The target is the lactose-specific EIIA component of the PTS system from Erysipelotrichales.

Target sequence: MDKTTELAFKLISLAGDAKSMAFEALAAARKKDFKAAEKMIQQCDEKINDAHQVQYQILTQECSGTCDVTLNFMMVHAQDHVMTTVLAKDLVEEQILLRKEISEK

Starting nanobody, numbered sequentially rather than by an antibody scheme: EVQLVESGGGLVQPGGSLRLSCAASGFLSDAYTMSWVRQAPGKGLEWVATISGSGGSTDYVDSVKGRFTISRDNAKKSLYLQMNSLRAEDTAVYYCAKLYWFTGEIRYRGQGTLVTVSS

In silico complex, binder last:
């Protein structure tokens, strides 16, 4: 397996984990379990950071001229997973904050 | 309400050091990814550094790498920026901030703390 495909699989896995945690956090917030929601959002945040570290490694290698990563369809697909997960996390976080605010009134 | 309060700014000579602090309250989680951003006089906002919720991942704008260190103490709900080898171009109001991941836009920030680097 070439390096680009290996990194793409890693990104897809990290993004998938983060996305799952975000939706599980929202489910917890629907049940008013905000402590569980907060923990899951923190875990989601860490997975997104891990994904960004992988993306940053690719960018750094490309700029230095030492990059053995080439763009392929699998890497394009992996970027879609990361970006949709980042958007999902931001929206879920706002929904959880709204549910918390409503429950405190 | 979410509140962020920066402190530790001041006047310092080139080559000097300052440590900025940020006290945070009202967040959904004590350990969100947080950033420092700055605004030089008459300029737009510039992202400076980011730290993950656990503190295990950090990232910096190239102009401050090796000079600034971002850190946090989640038990104290505090964020820090250690600034060494300060230069005149580091003069700015510094804000601690939570950004949206998707857009990079500021979701929350404080009033800021002024850092002036001048001989």

All structures and binding outcomes here are computed predictions, and none has been measured.

## Positions 98, 102 and 107

Suppose we mutate the nanobody's lysine 98 to glutamate, phenylalanine 102 to isoleucine and arginine 107 to proline. The lysine and arginine form salt bridges with target Glu93 and Glu94, while the phenylalanine rests on target Val86 and Leu87. What happens to binding?

Predicted binding drops sharply, with no reliable pose. Losing two positive charges beside an acidic patch is a plausible cause.

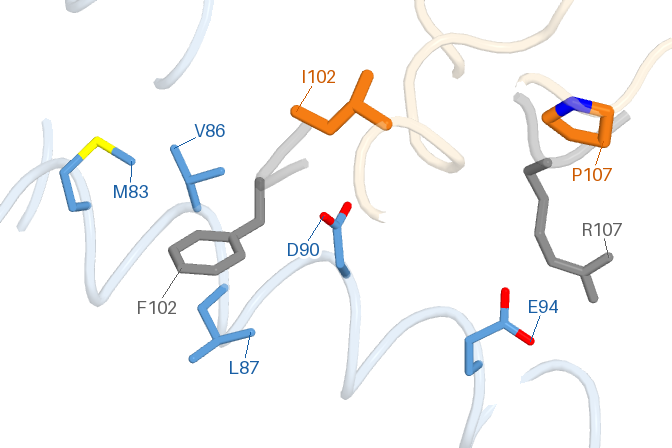
Phenylalanine 102 to isoleucine and arginine 107 to proline, overlaid on the earlier pose, with old side chains gray, new ones orange and target residues, including Leu87 and Glu94, blue. Dashes in these pictures mark polar contacts in a single prediction; the text counts only contacts that most of the models share.

## Positions 52 and 102

True or false: serine 52 to aspartate with phenylalanine 102 to leucine favors binding over the incumbent, the best design so far. The serine grazes target Asn49, and the phenylalanine covers target Val86 and Leu87.

False; the prediction strongly disfavors it. No convincing complex forms, perhaps because aspartate brings negative charge toward an already acidic surface.

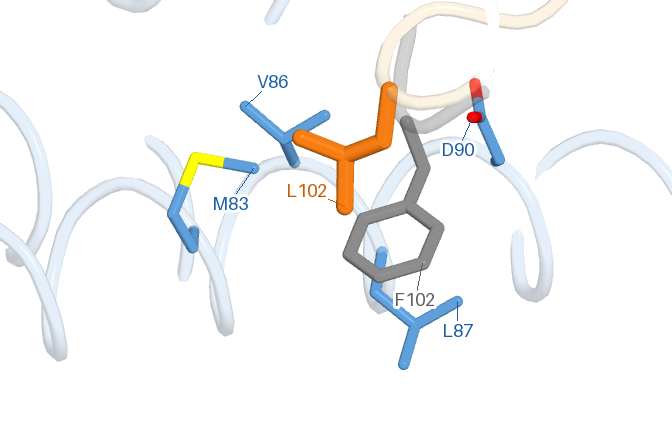
Phenylalanine 102 to leucine, overlaid on the earlier pose near target Val86 and Leu87.

## Positions 31 and 54

The nanobody's Ala31 lies against target Gln42, and its Ser54 hydrogen-bonds to target Glu46. What is the effect of alanine 31 to threonine plus serine 54 to asparagine?

Negative, by a large predicted margin. The pose is uncertain, but both replacements are bigger and may crowd a close fit.

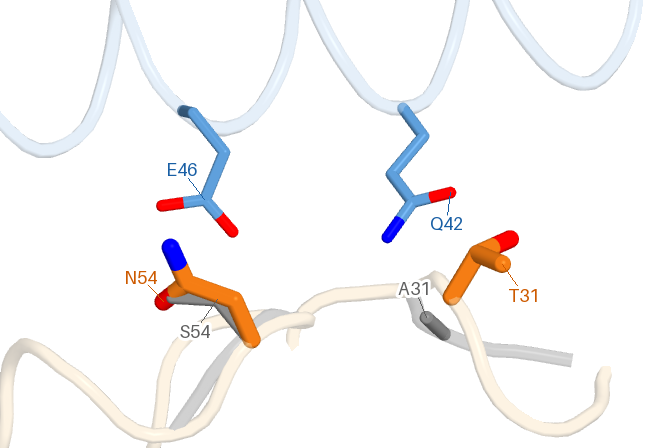
Alanine 31 to threonine and serine 54 to asparagine, overlaid on the earlier pose near target Gln42 and Glu46.

## Positions 52, 58 and 100

This variant changes serine 52 to glutamate, threonine 58 to tyrosine and tyrosine 100 to alanine. Only the last has substantial contacts, packing against target Asp90 and hydrogen-bonding to target Glu94. Is it stronger or weaker than the incumbent?

Much weaker, in prediction, and without a dependable pose. The missing ring or the added negative charge could be responsible.

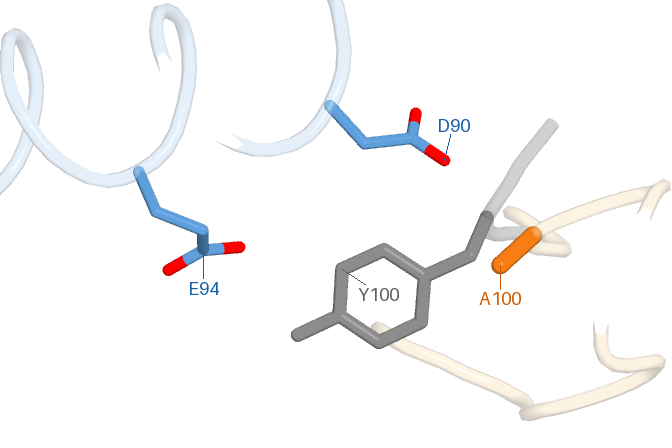
Tyrosine 100 to alanine, overlaid on the earlier pose near target Asp90 and Glu94.

## Positions 32, 101 and 102

Take tyrosine 32 to leucine, tryptophan 101 to methionine and phenylalanine 102 to histidine. On the target, the tyrosine touches Ile41 and Glu93, the tryptophan Ile48, Asn49, His52 and Val86, and the phenylalanine Val86 and Leu87. Does the trio strengthen or weaken the complex?

It strengthens the modelled complex, and all three carry forward. The nanobody's His102 keeps the backbone hydrogen bond to target Asp90 and adds a side-chain one, which phenylalanine cannot make. Its Leu32 and Met101 touch less than their predecessors and its Tyr100 loses a hydrogen bond, but its Phe27 now reaches target Phe34, Ile96 and Lys100. The gains may outweigh the losses, though no single mutation can take credit.

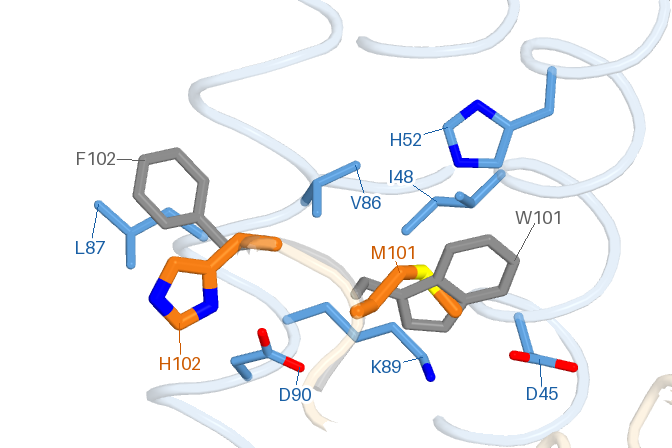
Tryptophan 101 to methionine and phenylalanine 102 to histidine, near target Ile48, Leu87 and Asp90.

## Positions 27, 33 and 101

Should we expect a boost from phenylalanine 27 to glutamate, threonine 33 to valine and methionine 101 to arginine? The phenylalanine holds those new contacts, the threonine hydrogen-bonds to target Asp45, and the methionine meets target Ile48 and Val86.

No, expect a steep decline. No clear pose emerges, probably because charges land on greasy patches and valine lacks threonine's hydroxyl.

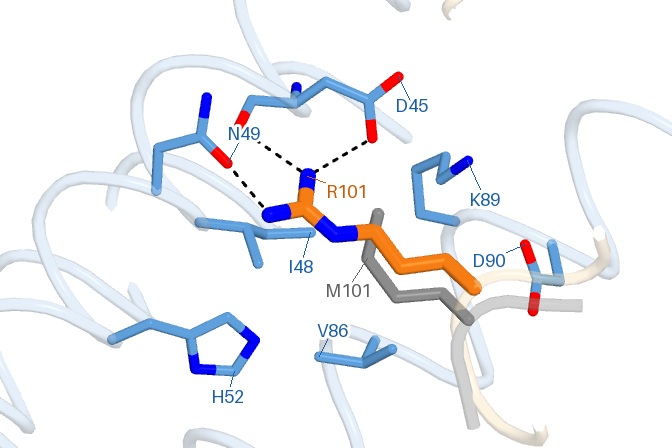
Methionine 101 to arginine, near target Ile48, Val86 and Lys89.

## Positions 27, 53 and 57

What happens to binding with phenylalanine 27 to methionine, glycine 53 to glutamate and serine 57 to histidine? The ring sits against target Phe34, Ile96 and Lys100, the glycine backbone bonds to target Gln42 and Asp45, and the serine brushes target Gln53.

Computed binding falls heavily, leaving no trustworthy pose. One suspect is glutamate, which adds bulk and like charge near target Asp45.

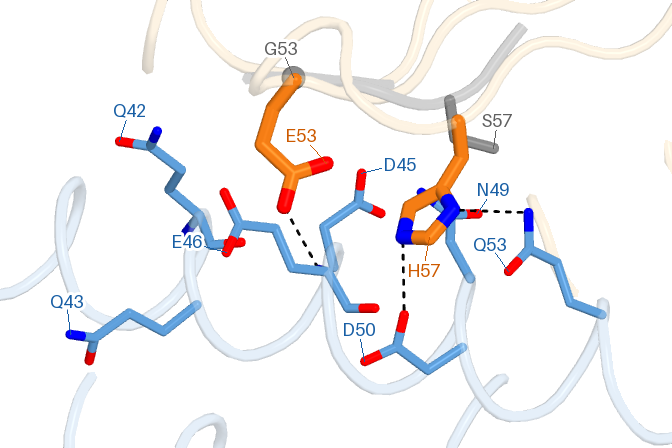
Glycine 53 to glutamate and serine 57 to histidine, near target Gln42, Asp45 and Gln53.

## Position 28

The nanobody's Leu28 nestles against target Glu38, Ile41 and Leu97. True or false: leucine 28 to threonine favors binding.

False; predicted binding is far worse, with no settled pose. Threonine is shorter and more polar, so it likely leaves this partly hydrophobic spot poorly filled.

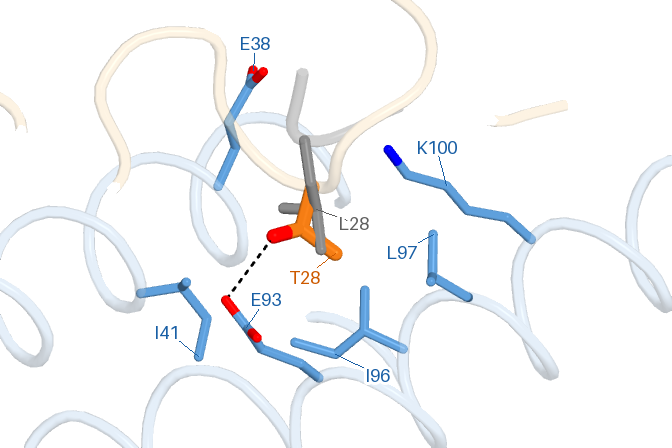
Leucine 28 to threonine, near target Glu38, Ile41 and Leu97.

## Position 101

The nanobody's Met101 contacts target Ile48 and Val86. What does reverting methionine 101 to tryptophan do for binding?

Positive: the predicted gain is large, making this the incumbent. The ring keeps those contacts, extends to target Asn49, His52 and Lys89, and hydrogen-bonds to target Asp45. A broad surface carrying its own hydrogen-bond donor seems to suit this mixed patch.

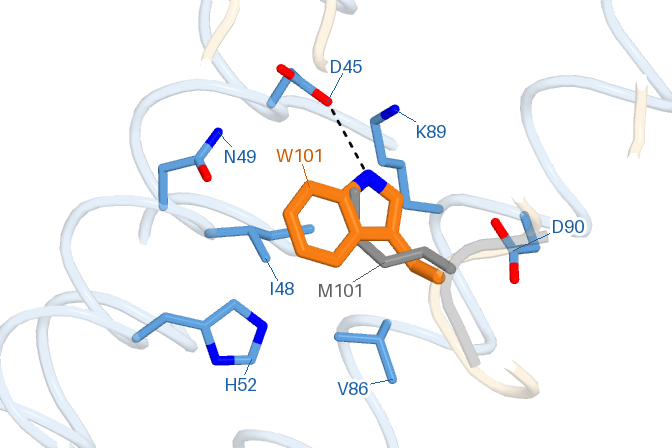
Methionine 101 to tryptophan, near target Asp45, Ile48 and His52.

## Position 100

In this incumbent, Tyr100 leans on target Asp90 and again hydrogen-bonds to target Glu94. Does tyrosine 100 to lysine give a stronger or weaker binder?

A far weaker one is predicted, and it finds no reliable placement. Lysine looks attractive beside two acids, but charge apparently cannot replace the ring's packing.

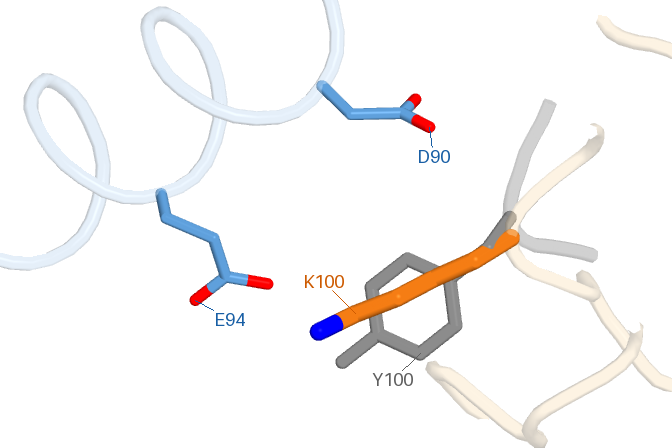
Tyrosine 100 to lysine, near target Asp90 and Glu94.

## Positions 32 and 52

Does leucine 32 to isoleucine with serine 52 to asparagine strengthen or weaken the complex? The leucine now fits against target Ile41, Gln42 and Asp45, and the serine against target Asn49.

It greatly weakens the modelled complex. The isoleucine only skims target Asp45, perhaps because it branches closer to the backbone. The asparagine hydrogen-bonds to target Glu46, but the nanobody's Ser54 loses that same partner, and its Phe27 leaves target Phe34.

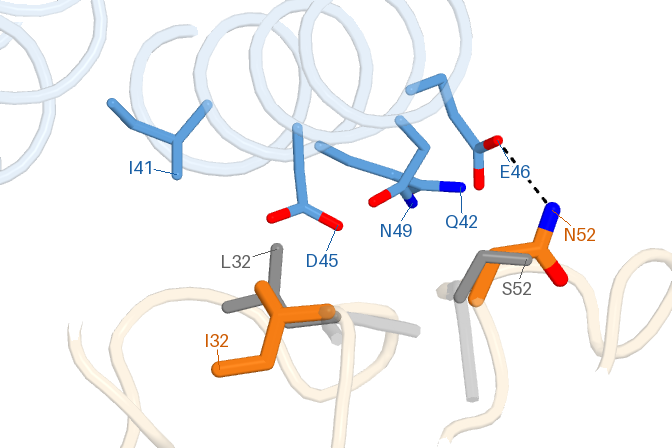
Leucine 32 to isoleucine and serine 52 to asparagine, near target Ile41, Asp45 and Glu46.

## Positions 29 and 107

Is a boost likely from serine 29 to methionine and arginine 107 to tyrosine? The serine hardly reaches target Glu38, while the arginine forms salt bridges with target Glu93 and Glu94.

No, expect a large decline. The pose becomes uncertain, and the likelier culprit is tyrosine, which cannot supply those salt bridges.

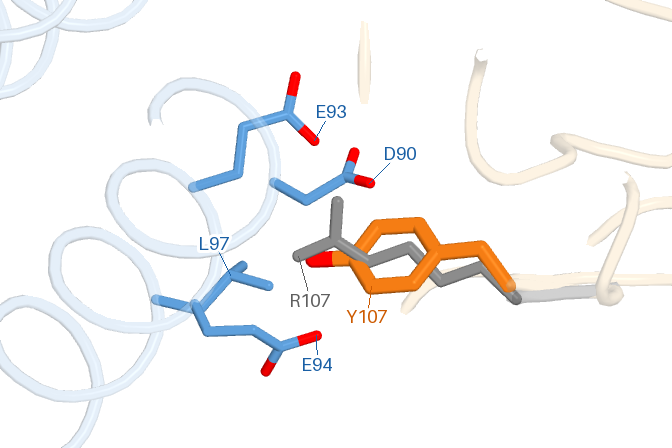
Arginine 107 to tyrosine, overlaid on the earlier pose near target Glu93 and Glu94.

## Positions 29 and 101

Suppose we mutate serine 29 to leucine and tryptophan 101 to methionine. The serine grazes target Glu38, and the tryptophan spans the patch around target Asp45, Ile48 and His52. What happens to binding?

Predicted binding increases, and both mutations enter the incumbent. The new leucine still only grazes target Glu38, the methionine packs against target Ile48 and Lys89, and the nanobody's Leu28 gains target Ile96. These contacts do not readily explain the gain, given tryptophan's earlier advantage. The leucine may act indirectly through its loop.

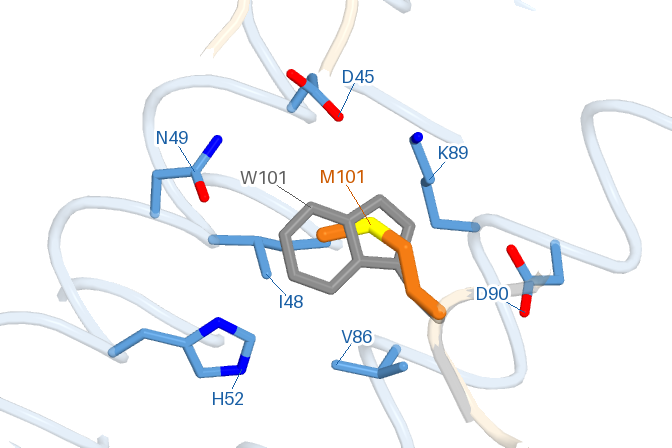
Tryptophan 101 to methionine, near target Ile48 and Lys89.

## Positions 32, 57 and 108

True or false: leucine 32 to isoleucine, serine 57 to glutamate and tyrosine 108 to tryptophan together favor binding. On the target, the leucine meets Ile41, Gln42 and Asp45, the serine meets Gln53, and the tyrosine just reaches Leu97.

False; the computed result is far worse. The tryptophan settles onto target Leu97 and the glutamate onto target Asn49 and Gln53, but the glutamate also nears target Asp50, and isoleucine again makes only glancing contact. Repulsion and loose packing plausibly outweigh the additions.

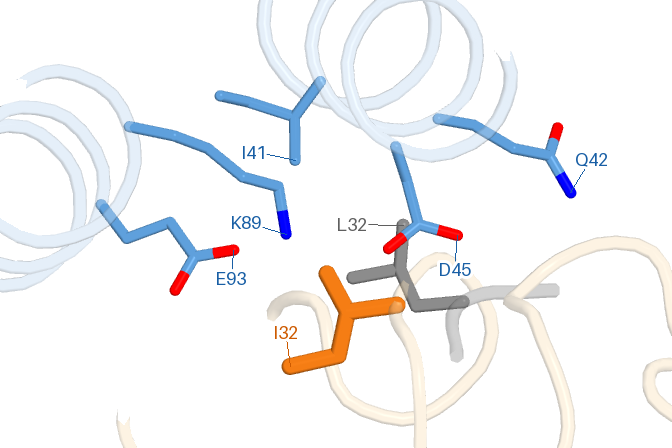
Leucine 32 to isoleucine, near target Ile41, Gln42 and Asp45.

## Position 54

The nanobody's Ser54 hydrogen-bonds to target Glu46 through both backbone and side chain. What is the effect of serine 54 to tyrosine?

Negative, and heavily so in prediction. No firm pose remains. Tyrosine also has a hydroxyl, but probably holds it too far out to reproduce serine's compact grip.

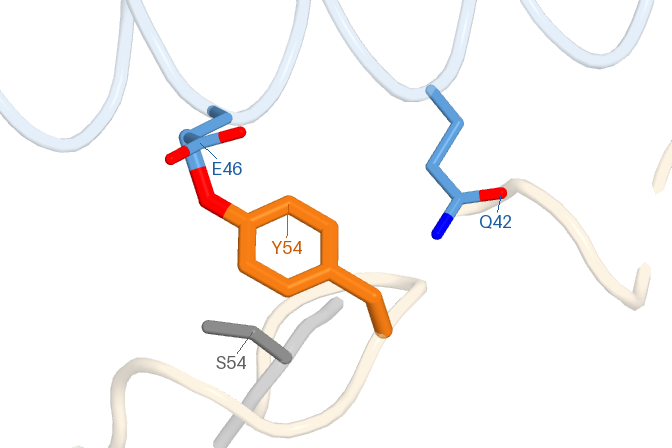
Serine 54 to tyrosine, near target Gln42 and Glu46.

## Position 101 again

Does methionine 101 to aspartate make a stronger or weaker binder? The methionine lies against target Ile48 and Lys89.

Much weaker, as modelled. The aspartate gains a salt bridge with target Lys89 but sits close to target Asp45, Asp90 and Glu93. That attraction likely cannot pay for the repulsion and lost packing.

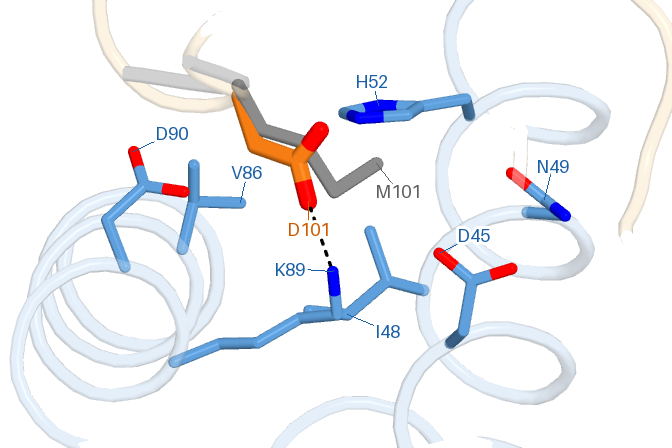
Methionine 101 to aspartate, near target Asp45, Lys89 and Asp90.

## Position 28 again

The nanobody's Leu28 now touches target Glu38, Ile41, Glu93, Ile96 and Leu97. Does leucine 28 to lysine strengthen or weaken the complex?

It weakens the predicted complex severely, leaving no credible pose. As with threonine, the result suggests that hydrophobic fit matters here, despite the nearby acids.

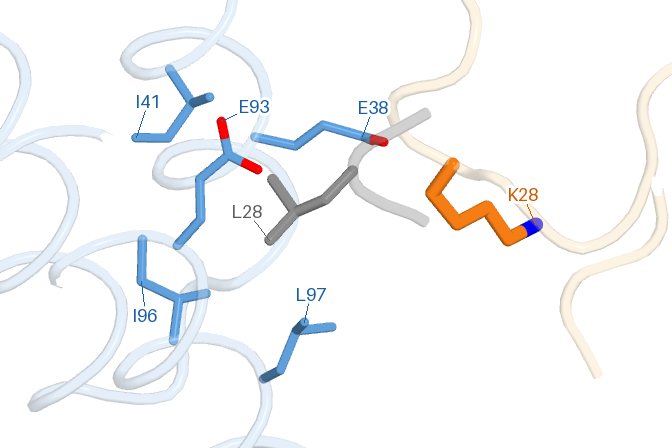
Leucine 28 to lysine, overlaid on the earlier pose near target Ile41, Ile96 and Leu97.

## Position 26

Should we expect glycine 26 to arginine to boost binding? The glycine makes only faint contact with target Glu38.

No, expect a major decline. The arginine scarcely reaches target Glu101, while the nanobody's Leu28 loses target Ile41 and Glu93, and its Asp30 loses a backbone bond to target Gln42. The loop may need glycine's flexibility to seat these neighbors.

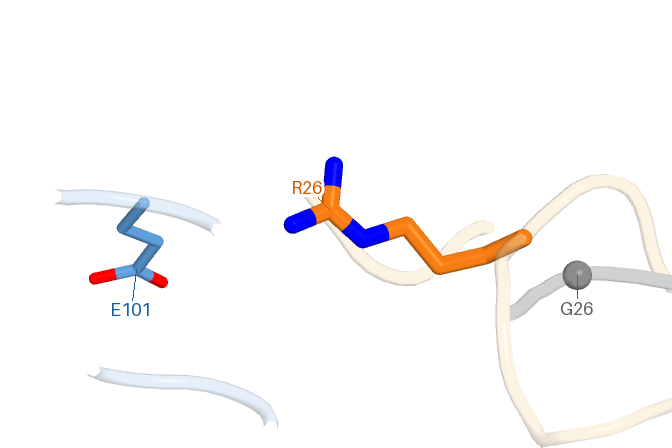
Glycine 26 to arginine, near target Glu101.

## Positions 32 and 101

What happens if we revert leucine 32 to tyrosine and methionine 101 to tryptophan? The leucine contacts target Ile41, Gln42 and Asp45, and the methionine target Ile48 and Lys89.

Predicted binding decreases sharply, with no dependable pose. The starting design accommodates both rings, so their effect presumably depends on the surrounding sequence. The contacts do not show how.

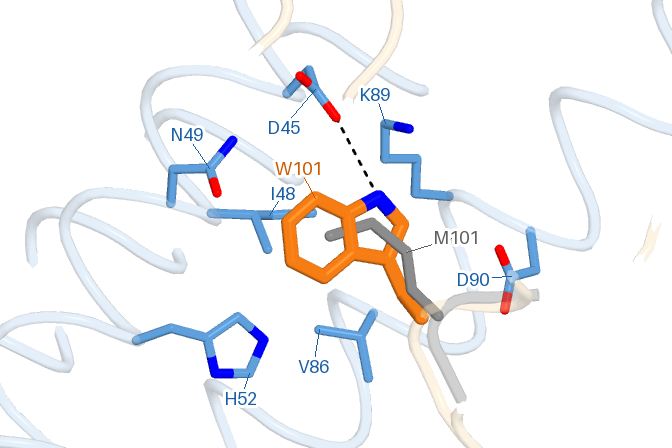
Methionine 101 to tryptophan, near target Ile48, His52 and Lys89.

## What the predictions favor

The best design is the variant that pairs serine 29 to leucine with tryptophan 101 to methionine, and it also inherits tyrosine 32 to leucine and phenylalanine 102 to histidine. It is predicted to bind far better than the start, with a confidently modelled interface.

Final sequence: EVQLVESGGGLVQPGGSLRLSCAASGFLLDALTMSWVRQAPGKGLEWVATISGSGGSTDYVDSVKGRFTISRDNAKKSLYLQMNSLRAEDTAVYYCAKLYMHTGEIRYRGQGTLVTVSS

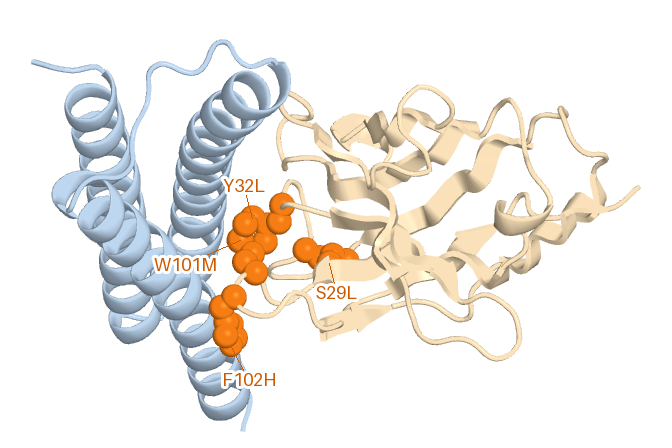
The whole final complex, with the target pale blue, the nanobody pale orange and side chains that differ from the start as orange spheres.

In the nanobody's first binding loop, the predictions favor hydrophobic Phe27 and Leu28 against the patch formed by target Phe34, Ile41, Ile96 and Leu97. They also favor glycine at 26 and leucine at 32, and the best design keeps a hydroxyl at 33 for target Asp45. In the second loop, small residues appear to suit the close approach, with Gly53 and Ser54 bonding to target Glu46.

In the third loop, the favored arrangement puts Tyr100 and His102 against target Asp90, and positive Lys98 and Arg107 opposite target Glu93 and Glu94. Position 101 does best with a sizable, mostly nonpolar side chain on target Ile48, either methionine or tryptophan depending on context.

The predictions argue against polar replacements at 28, bulk at 54, an acid at 101, and adding positive charge at the expense of packing. Single mutations support the preferences at 26, 28, 54, 100 and 101, while the rest come from combined changes and are less certain.